Researcher: Which surface of the target, the bacterial DNA mismatch repair protein MutS, does this nanobody cover?

The target sequence is MNDRDFEPANPPEEEESLSEPIELPLEDVLDLHAFSPKEVRDLVEDYLQQAYEAGFTQVRIIHGKGKGVQRAMVHAVLAKSPYVRAVETAPVDWGGWGATVVYLKGRGEEK

The starting nanobody is QVQLVESGGGLVQPGRSLRLSCAASGYDVDDKLVAWYRQAPGKQRELVASIGKSRIIFYADSVKGRFTISRDNGKNTVYLQMNSLKPEDTAVYYCNVGIGKYWGQGTQVTVSS

Predicted starting complex, target first:
């Protein structure tokens, strides 16, 4: 796939600037502020899998307080995730309602 | 059933490039997380790069700037472009989907002068 200069006439795809890959460090925190709600489900799913494979046992997802749309989507993903052992709202000084602490299953425990 | 077939490995001199492919069948990788791992003799398997449903890509620090993971929609194939290869990159490279559930048989990459 080339980085294309010409524009399609019909707008089902405006993903060249918004869909370009973003390289993130694999850390025990994921900050969702730069991402649209449409991306959140897939992003959190990808992150949880990689954090689990990396051996993290506790991570924090920062989704913000806003209308709660990102928070609700994050919690929906967490509830269905095979990697998640437990979920808590972050302590106030860690973001409170604007962040969620996730306890992951250990590699080799999830079976 | 799921099959993953890695290809593109070989013996190359330091500084050269290789492109690995992971062709999948029985599993749609376009909307799934696919990872490349490598394992050198006597060492633990380590993550090299991953690409998933989101636009987020993770790379190991040791390969950042040299390796590029990509996906070809419509071919159900994920690639690892490996540039500026070093002897330390010598390993069997595996692709993986399904939380370590499905692995290919691996392709050997040997970087030696």

Modeller: It covers an acidic helix running through Asp46 and Gln50 and a neighbouring strand around Leu24. Numbering is sequential along each chain, without an antibody scheme. Every structure and every gain or loss here is computed, not measured.

Researcher: Is the target predicted to be bound less tightly after L33M+S54R+R55G?

Modeller: Yes, less tightly. No reliable pose emerges. In CDR1, Leu33 originally lies on the target helix. In CDR2, Ser54 hydrogen-bonds to target Asp46 and Arg55 pairs with target Glu39. Glycine forfeits that salt bridge, but the three effects are inseparable.

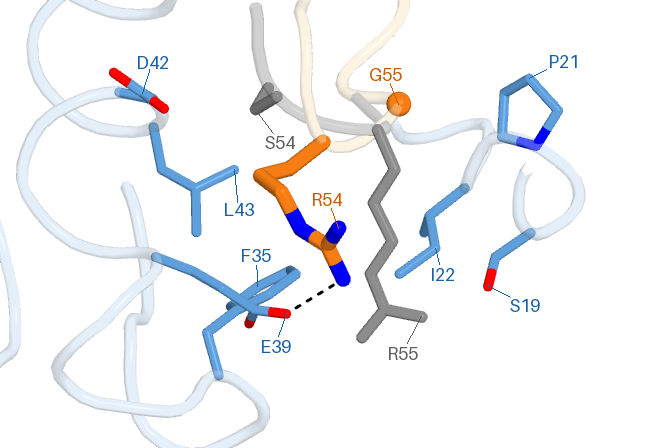
R55G and S54R near target Ile22, Glu39 and Asp42, with old side chains gray, new ones orange and target residues blue. The close-ups each come from a single predicted structure, whose polar contacts are dashed; the text follows the consensus of the predictions, so the two can differ.

Researcher: Weaker or stronger: the binder with A35N+S54I+I57H?

Modeller: Weaker, by prediction, and its placement is uncertain. Binder Ala35 only grazes the target, while Ile57 makes backbone bonds to the target strand. Isoleucine at 54 cannot supply serine's hydroxyl bond to target Asp46, which may contribute.

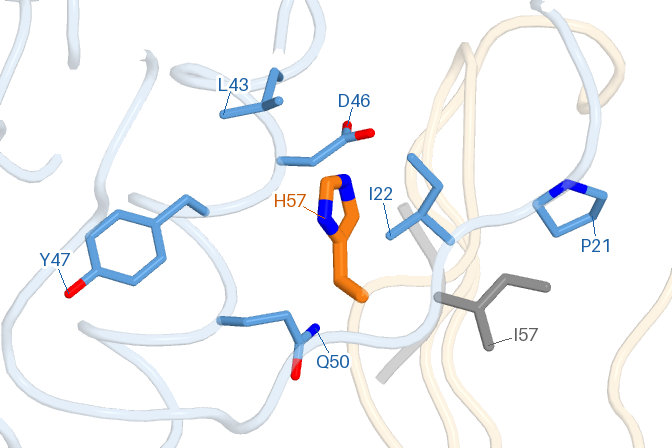
I57H, laid onto the earlier pose, near target Pro21 and Ile22.

Researcher: Up, down or flat: how does I56L+F58L+I99A affect binding?

Modeller: Up, in the prediction, making this the current lead. Binder Leu56 keeps target Leu24 and Leu43, trading Ile22 and Phe35 for Tyr47. Binder Leu58 retains target Leu24, Leu26 and Gln50, and Ala99 in CDR3 keeps only target Gln49. These residues touch less overall, so perhaps the leucines fit the hydrophobic patch between strand and helix better.

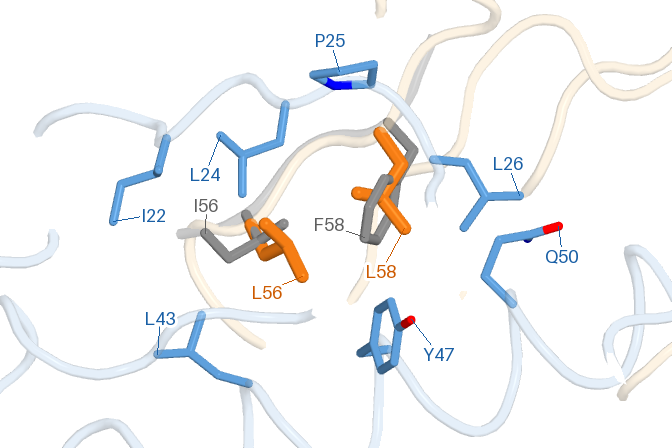
F58L and I56L among target Leu24, Leu26, Leu43 and Tyr47.

Researcher: Is L33Y+G52L+A99V expected to enhance or reduce affinity?

Modeller: To reduce it sharply, with no dependable pose. Binder Leu33, Gly52 and Ala99 all face the target helix around Asp46 and Gln49. Enlarging all three may crowd it.

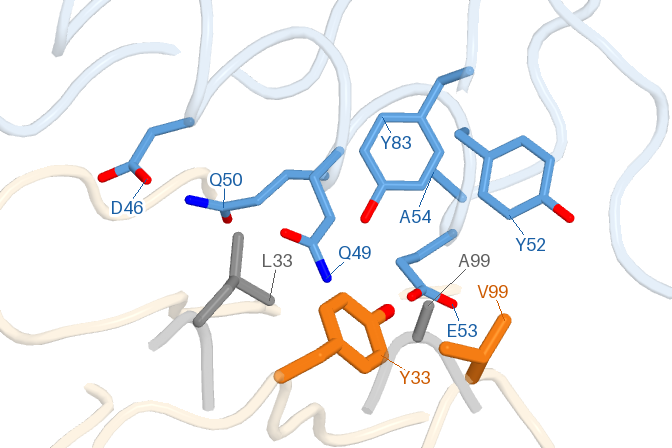
L33Y and A99V near target Asp46, Gln49 and Gln50.

Researcher: Is L56F+A99Q worse at binding than the current lead?

Modeller: Yes, predicted to be far worse, and the complex is unresolved. Both substitutions add bulk, at the target's hydrophobic patch and beside its Gln49, but either could be responsible.

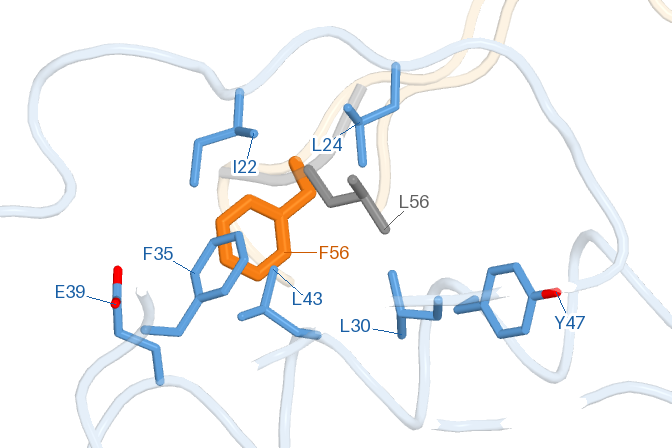
L56F, laid onto the earlier pose, near target Leu24, Leu43 and Tyr47.

Researcher: Would L56F+I57L count as affinity-maturing?

Modeller: No, predicted affinity erodes. Binder Phe56 reaches target Ile22, Phe35 and Glu39 but leaves Tyr47, and binder Leu57 loses target Glu23. Binder Tyr59 also loses its backbone bonds to target Leu24 and Leu26, so the added packing may come at the expense of strand pairing.

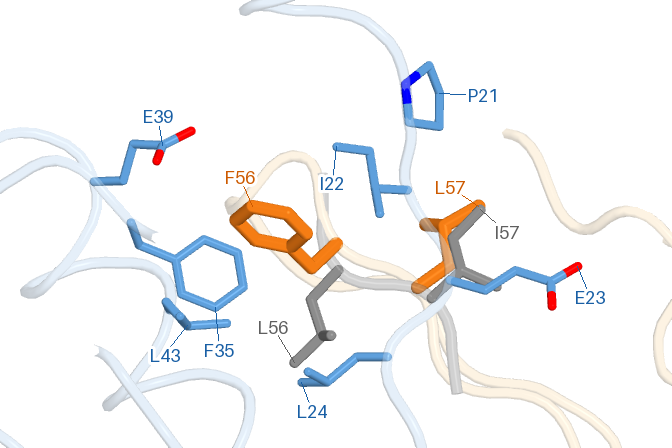
L56F and I57L near target Ile22, Glu23, Leu24 and Phe35.

Researcher: Is the target bound less tightly after S50R+G52A+K53N?

Modeller: Yes, much less tightly by prediction, with no trustworthy pose. In the current lead, Ser50 rests on target Gln50, Gly52 skims target Asp46, and Lys53 forms salt bridges with target Asp42 and Glu45. Neutral asparagine cannot replace those, one plausible cost.

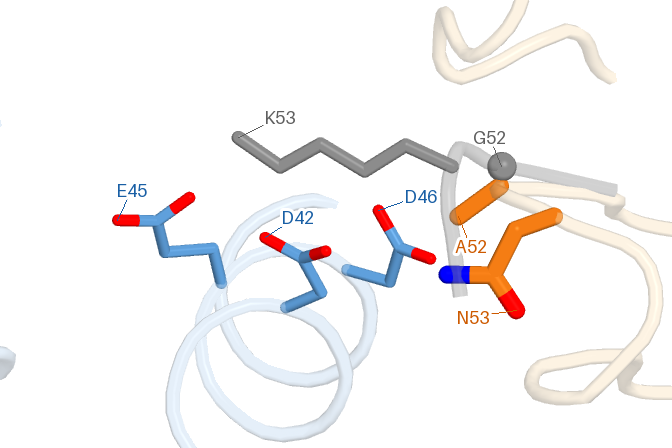
K53N and G52A, laid onto the earlier pose, near target Asp42, Glu45 and Asp46.

Researcher: Weaker or stronger with G52R+G100Y?

Modeller: Much weaker, as modelled, with no settled pose. These binder glycines only brush target Asp46 and Glu53, respectively. Large side chains might lack room or alter the loops' shapes.

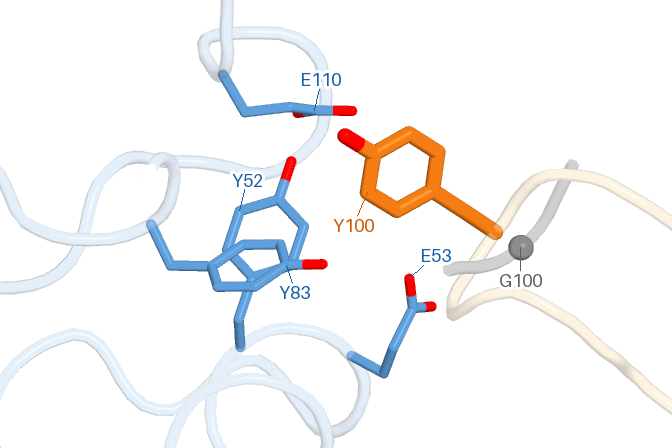
G100Y, laid onto the earlier pose, near target Tyr52, Glu53 and Tyr83.

Researcher: Up, down or flat for L56F+L58F+G98F?

Modeller: Predicted binding goes down. The pose shifts: binder Phe56 adds target Leu26 and Leu30, binder Phe58 leaves target Leu24 and Gln50 for Ala54 and Phe56, and binder Phe98 hardly engages. Binder Leu33, Leu47 and Ser50 each lose a helix contact, suggesting the rings displace the nanobody.

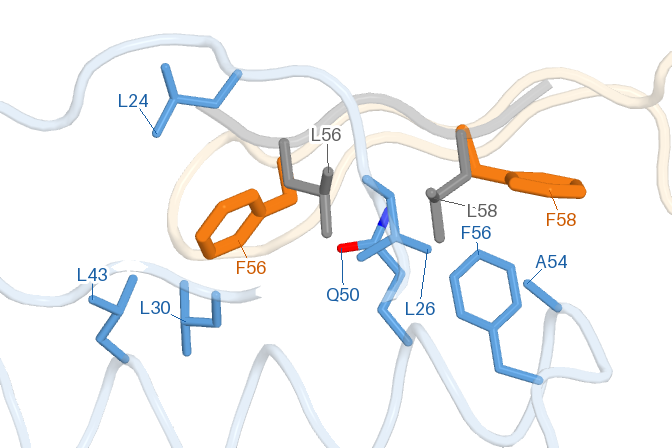
L56F and L58F, with the old binder laid onto the new pose, near target Leu24, Leu26 and Ala54.

Researcher: Should L56I+I57M+Y59W enhance or reduce affinity?

Modeller: A large reduction is expected, and no convincing pose forms. Binder Leu56 normally contacts the hydrophobic patch, while Ile57 and Tyr59 pair with the target strand. Changing all three may disturb that alignment.

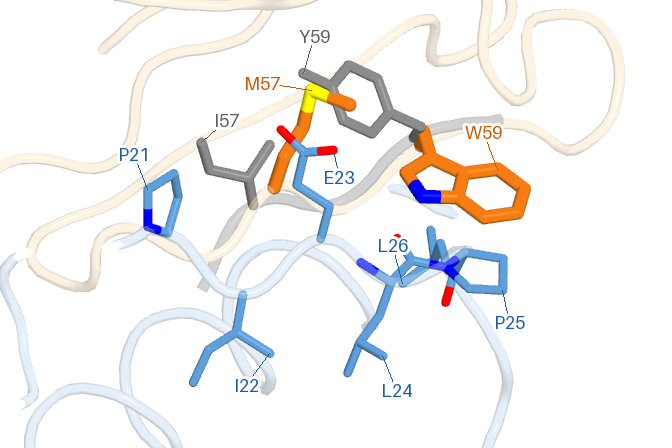
Y59W and I57M, laid onto the earlier pose, along target Ile22 to Leu26.

Researcher: Is L33Y+G52R+Y59V a worse binder than the current lead?

Modeller: Yes, it is predicted to be worse. Binder Tyr33 trades target Asp46 for Gln50 and Glu53, and binder Val59 preserves the strand bonds. Binder Arg52 gains salt bridges to target Glu45 and Asp46, but binder Lys53 loses its own to Glu45, so the two may compete.

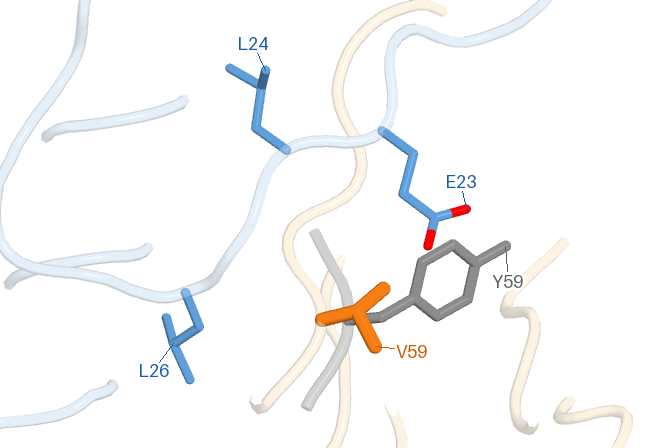
Y59V beside target Glu23, Leu24 and Leu26.

Researcher: Would S54H+R55H+L56Q mature affinity?

Modeller: No, computed affinity falls steeply and the pose is undetermined. The binder gives up Ser54's hydroxyl and Arg55's reach to target Ser17, Glu20 and Glu39. Polar glutamine at 56 probably also suits the hydrophobic patch poorly.

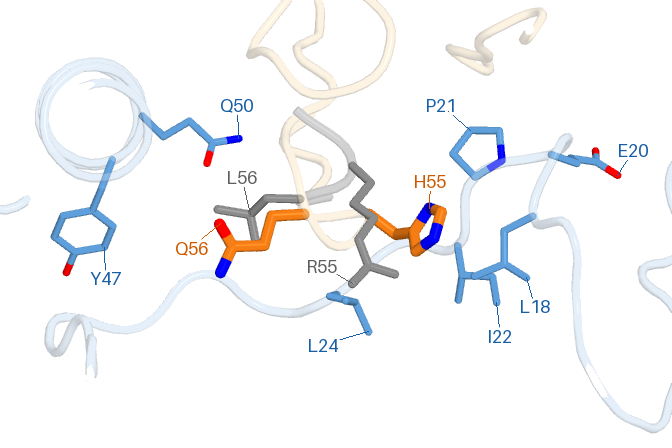
R55H and L56Q near target Glu20, Ile22, Leu24 and Tyr47.

Researcher: Is the target held less tightly after R55G+L58T?

Modeller: Yes, far less tightly in the prediction, without a credible pose. Glycine removes the binder side chain that bonds to the target loop and Glu39. Threonine likely covers target Leu24 and Leu26 less well than leucine.

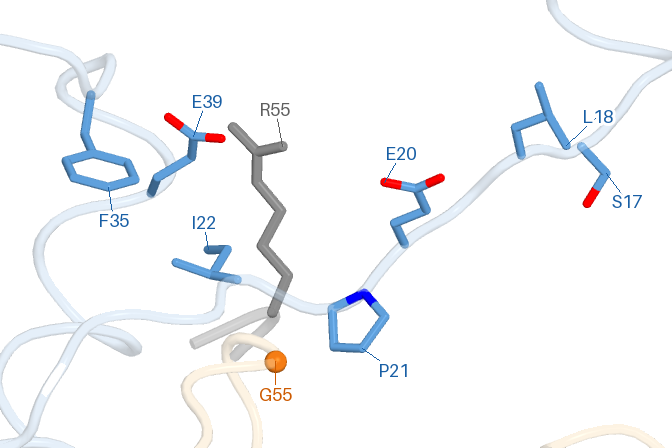
R55G near target Ser17, Glu20, Ile22 and Glu39.

Researcher: Weaker or stronger with S54R+Y59R?

Modeller: Much stronger by prediction, and it becomes the current lead. Binder Arg54 exchanges serine's hydroxyl bond for salt bridges with target Asp42 and Glu45, keeping the backbone bond to Asp46. Binder Arg59 retains the strand pairing and adds a salt bridge to target Glu23. Charge complementarity seems to outweigh some lost helix packing. S54R also appears in an earlier losing variant, so its companions and background matter.

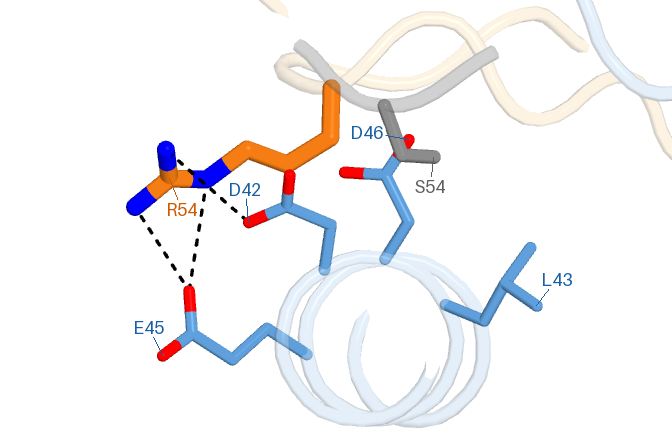
S54R beside target Asp42, Glu45 and Asp46.

Researcher: Up, down or flat for L33M+S50M+K101G?

Modeller: Predicted binding goes up, and these substitutions join the current lead. Binder Met33 covers target Gln49, Gln50 and Glu53, as leucine does just before it. Binder Met50 replaces hydrogen bonds to target Gln50 with packing, and CDR3 position 101 makes no lasting contact either way. Binder Arg54 gains bonds to the backbone of target Glu16 and Leu18, but the contacts don't reveal which substitution helps.

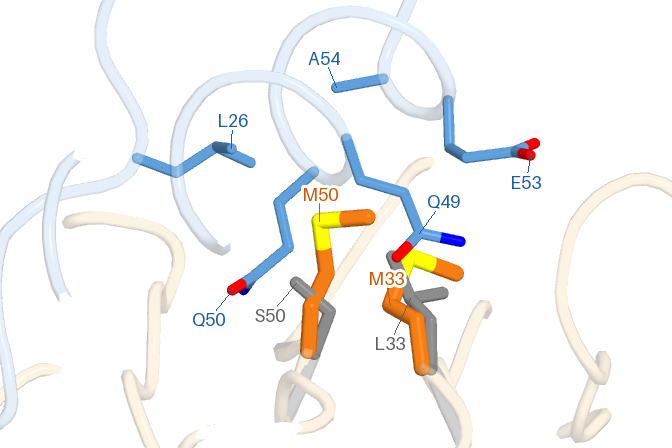
L33M and S50M near target Gln49, Gln50 and Glu53.

Researcher: Is R55K+L56R+I57M expected to enhance or reduce affinity?

Modeller: To reduce it greatly, leaving no reliable pose. Binder Arg55 bonds to the backbone of target Leu18 and Ser19, and binder Ile57 pairs with the strand. Arginine at 56 would bring charge among target Ile22, Leu24 and Leu43, a likely penalty.

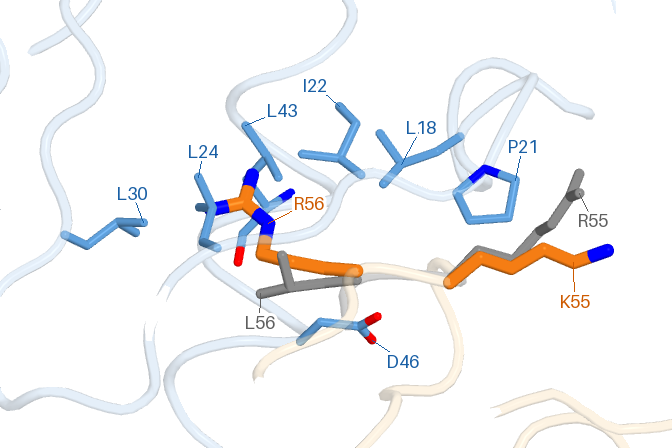
L56R and R55K, laid onto the earlier pose, near target Leu18, Ile22, Leu24 and Leu43.

Researcher: Is G52L+A99M worse at binding than the current lead?

Modeller: Yes, far worse as computed, with the placement in doubt. Binder Gly52 lightly touches target Asp46 and Gln50, and Ala99's backbone bonds to target Glu53. Extra bulk may prevent that close approach.

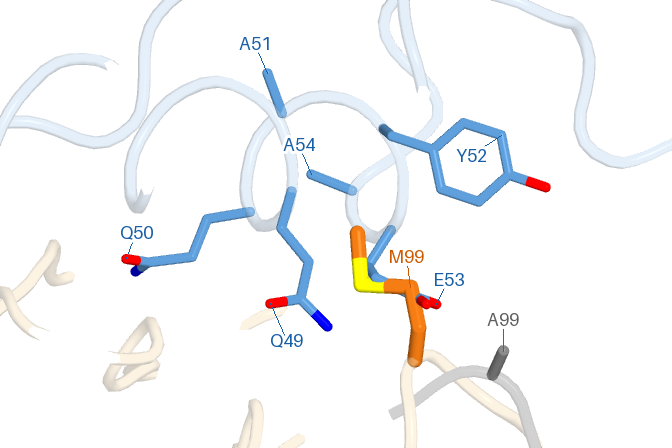
A99M, laid onto the earlier pose, near target Gln49, Tyr52 and Glu53.

Researcher: Which design comes out best overall?

Modeller: The one carrying L33M+S50M+S54R+I56L+F58L+Y59R+I99A+K101G. It is predicted to bind far better than the start, with a confidently modelled interface.

Its sequence is QVQLVESGGGLVQPGRSLRLSCAASGYDVDDKMVAWYRQAPGKQRELVAMIGKRRLILRADSVKGRFTISRDNGKNTVYLQMNSLKPEDTAVYYCNVGAGGYWGQGTQVTVSS

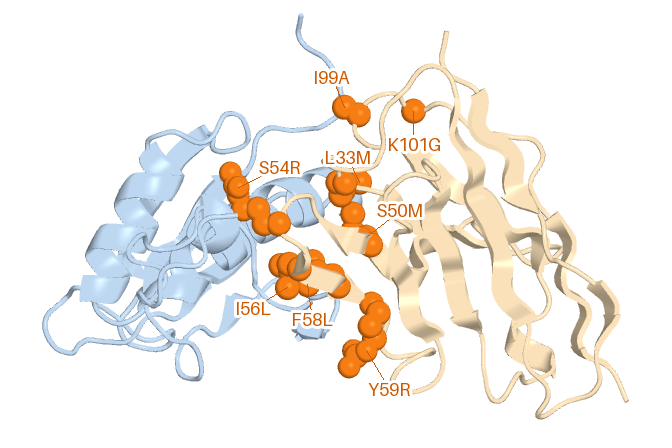
The final complex, with the target pale blue, the binder pale orange and side chains that differ from the start as orange spheres.

Researcher: What does this target want from a binder?

Modeller: The predictions favor an interface carried by CDR2. The backbones of binder Arg55, Ile57 and Arg59 pair with the target from Ile22 to Leu26, while leucines at 56 and 58 cover the hydrophobic patch. Arginines at binder positions 54 and 59 meet the acids on either side: target Asp42 and Glu45, and Glu23. Binder methionines at 33 and 50 lie around target Gln50, and Ala99 sits by target Glu53.

They disfavor variants that replace binder Gly52 or Arg55, put aromatic, polar or charged residues at 56, or enlarge Ala99. Positive charge appears useful where it finds an acid without displacing another partner. Because every variant combines substitutions, these preferences remain inferences about each position.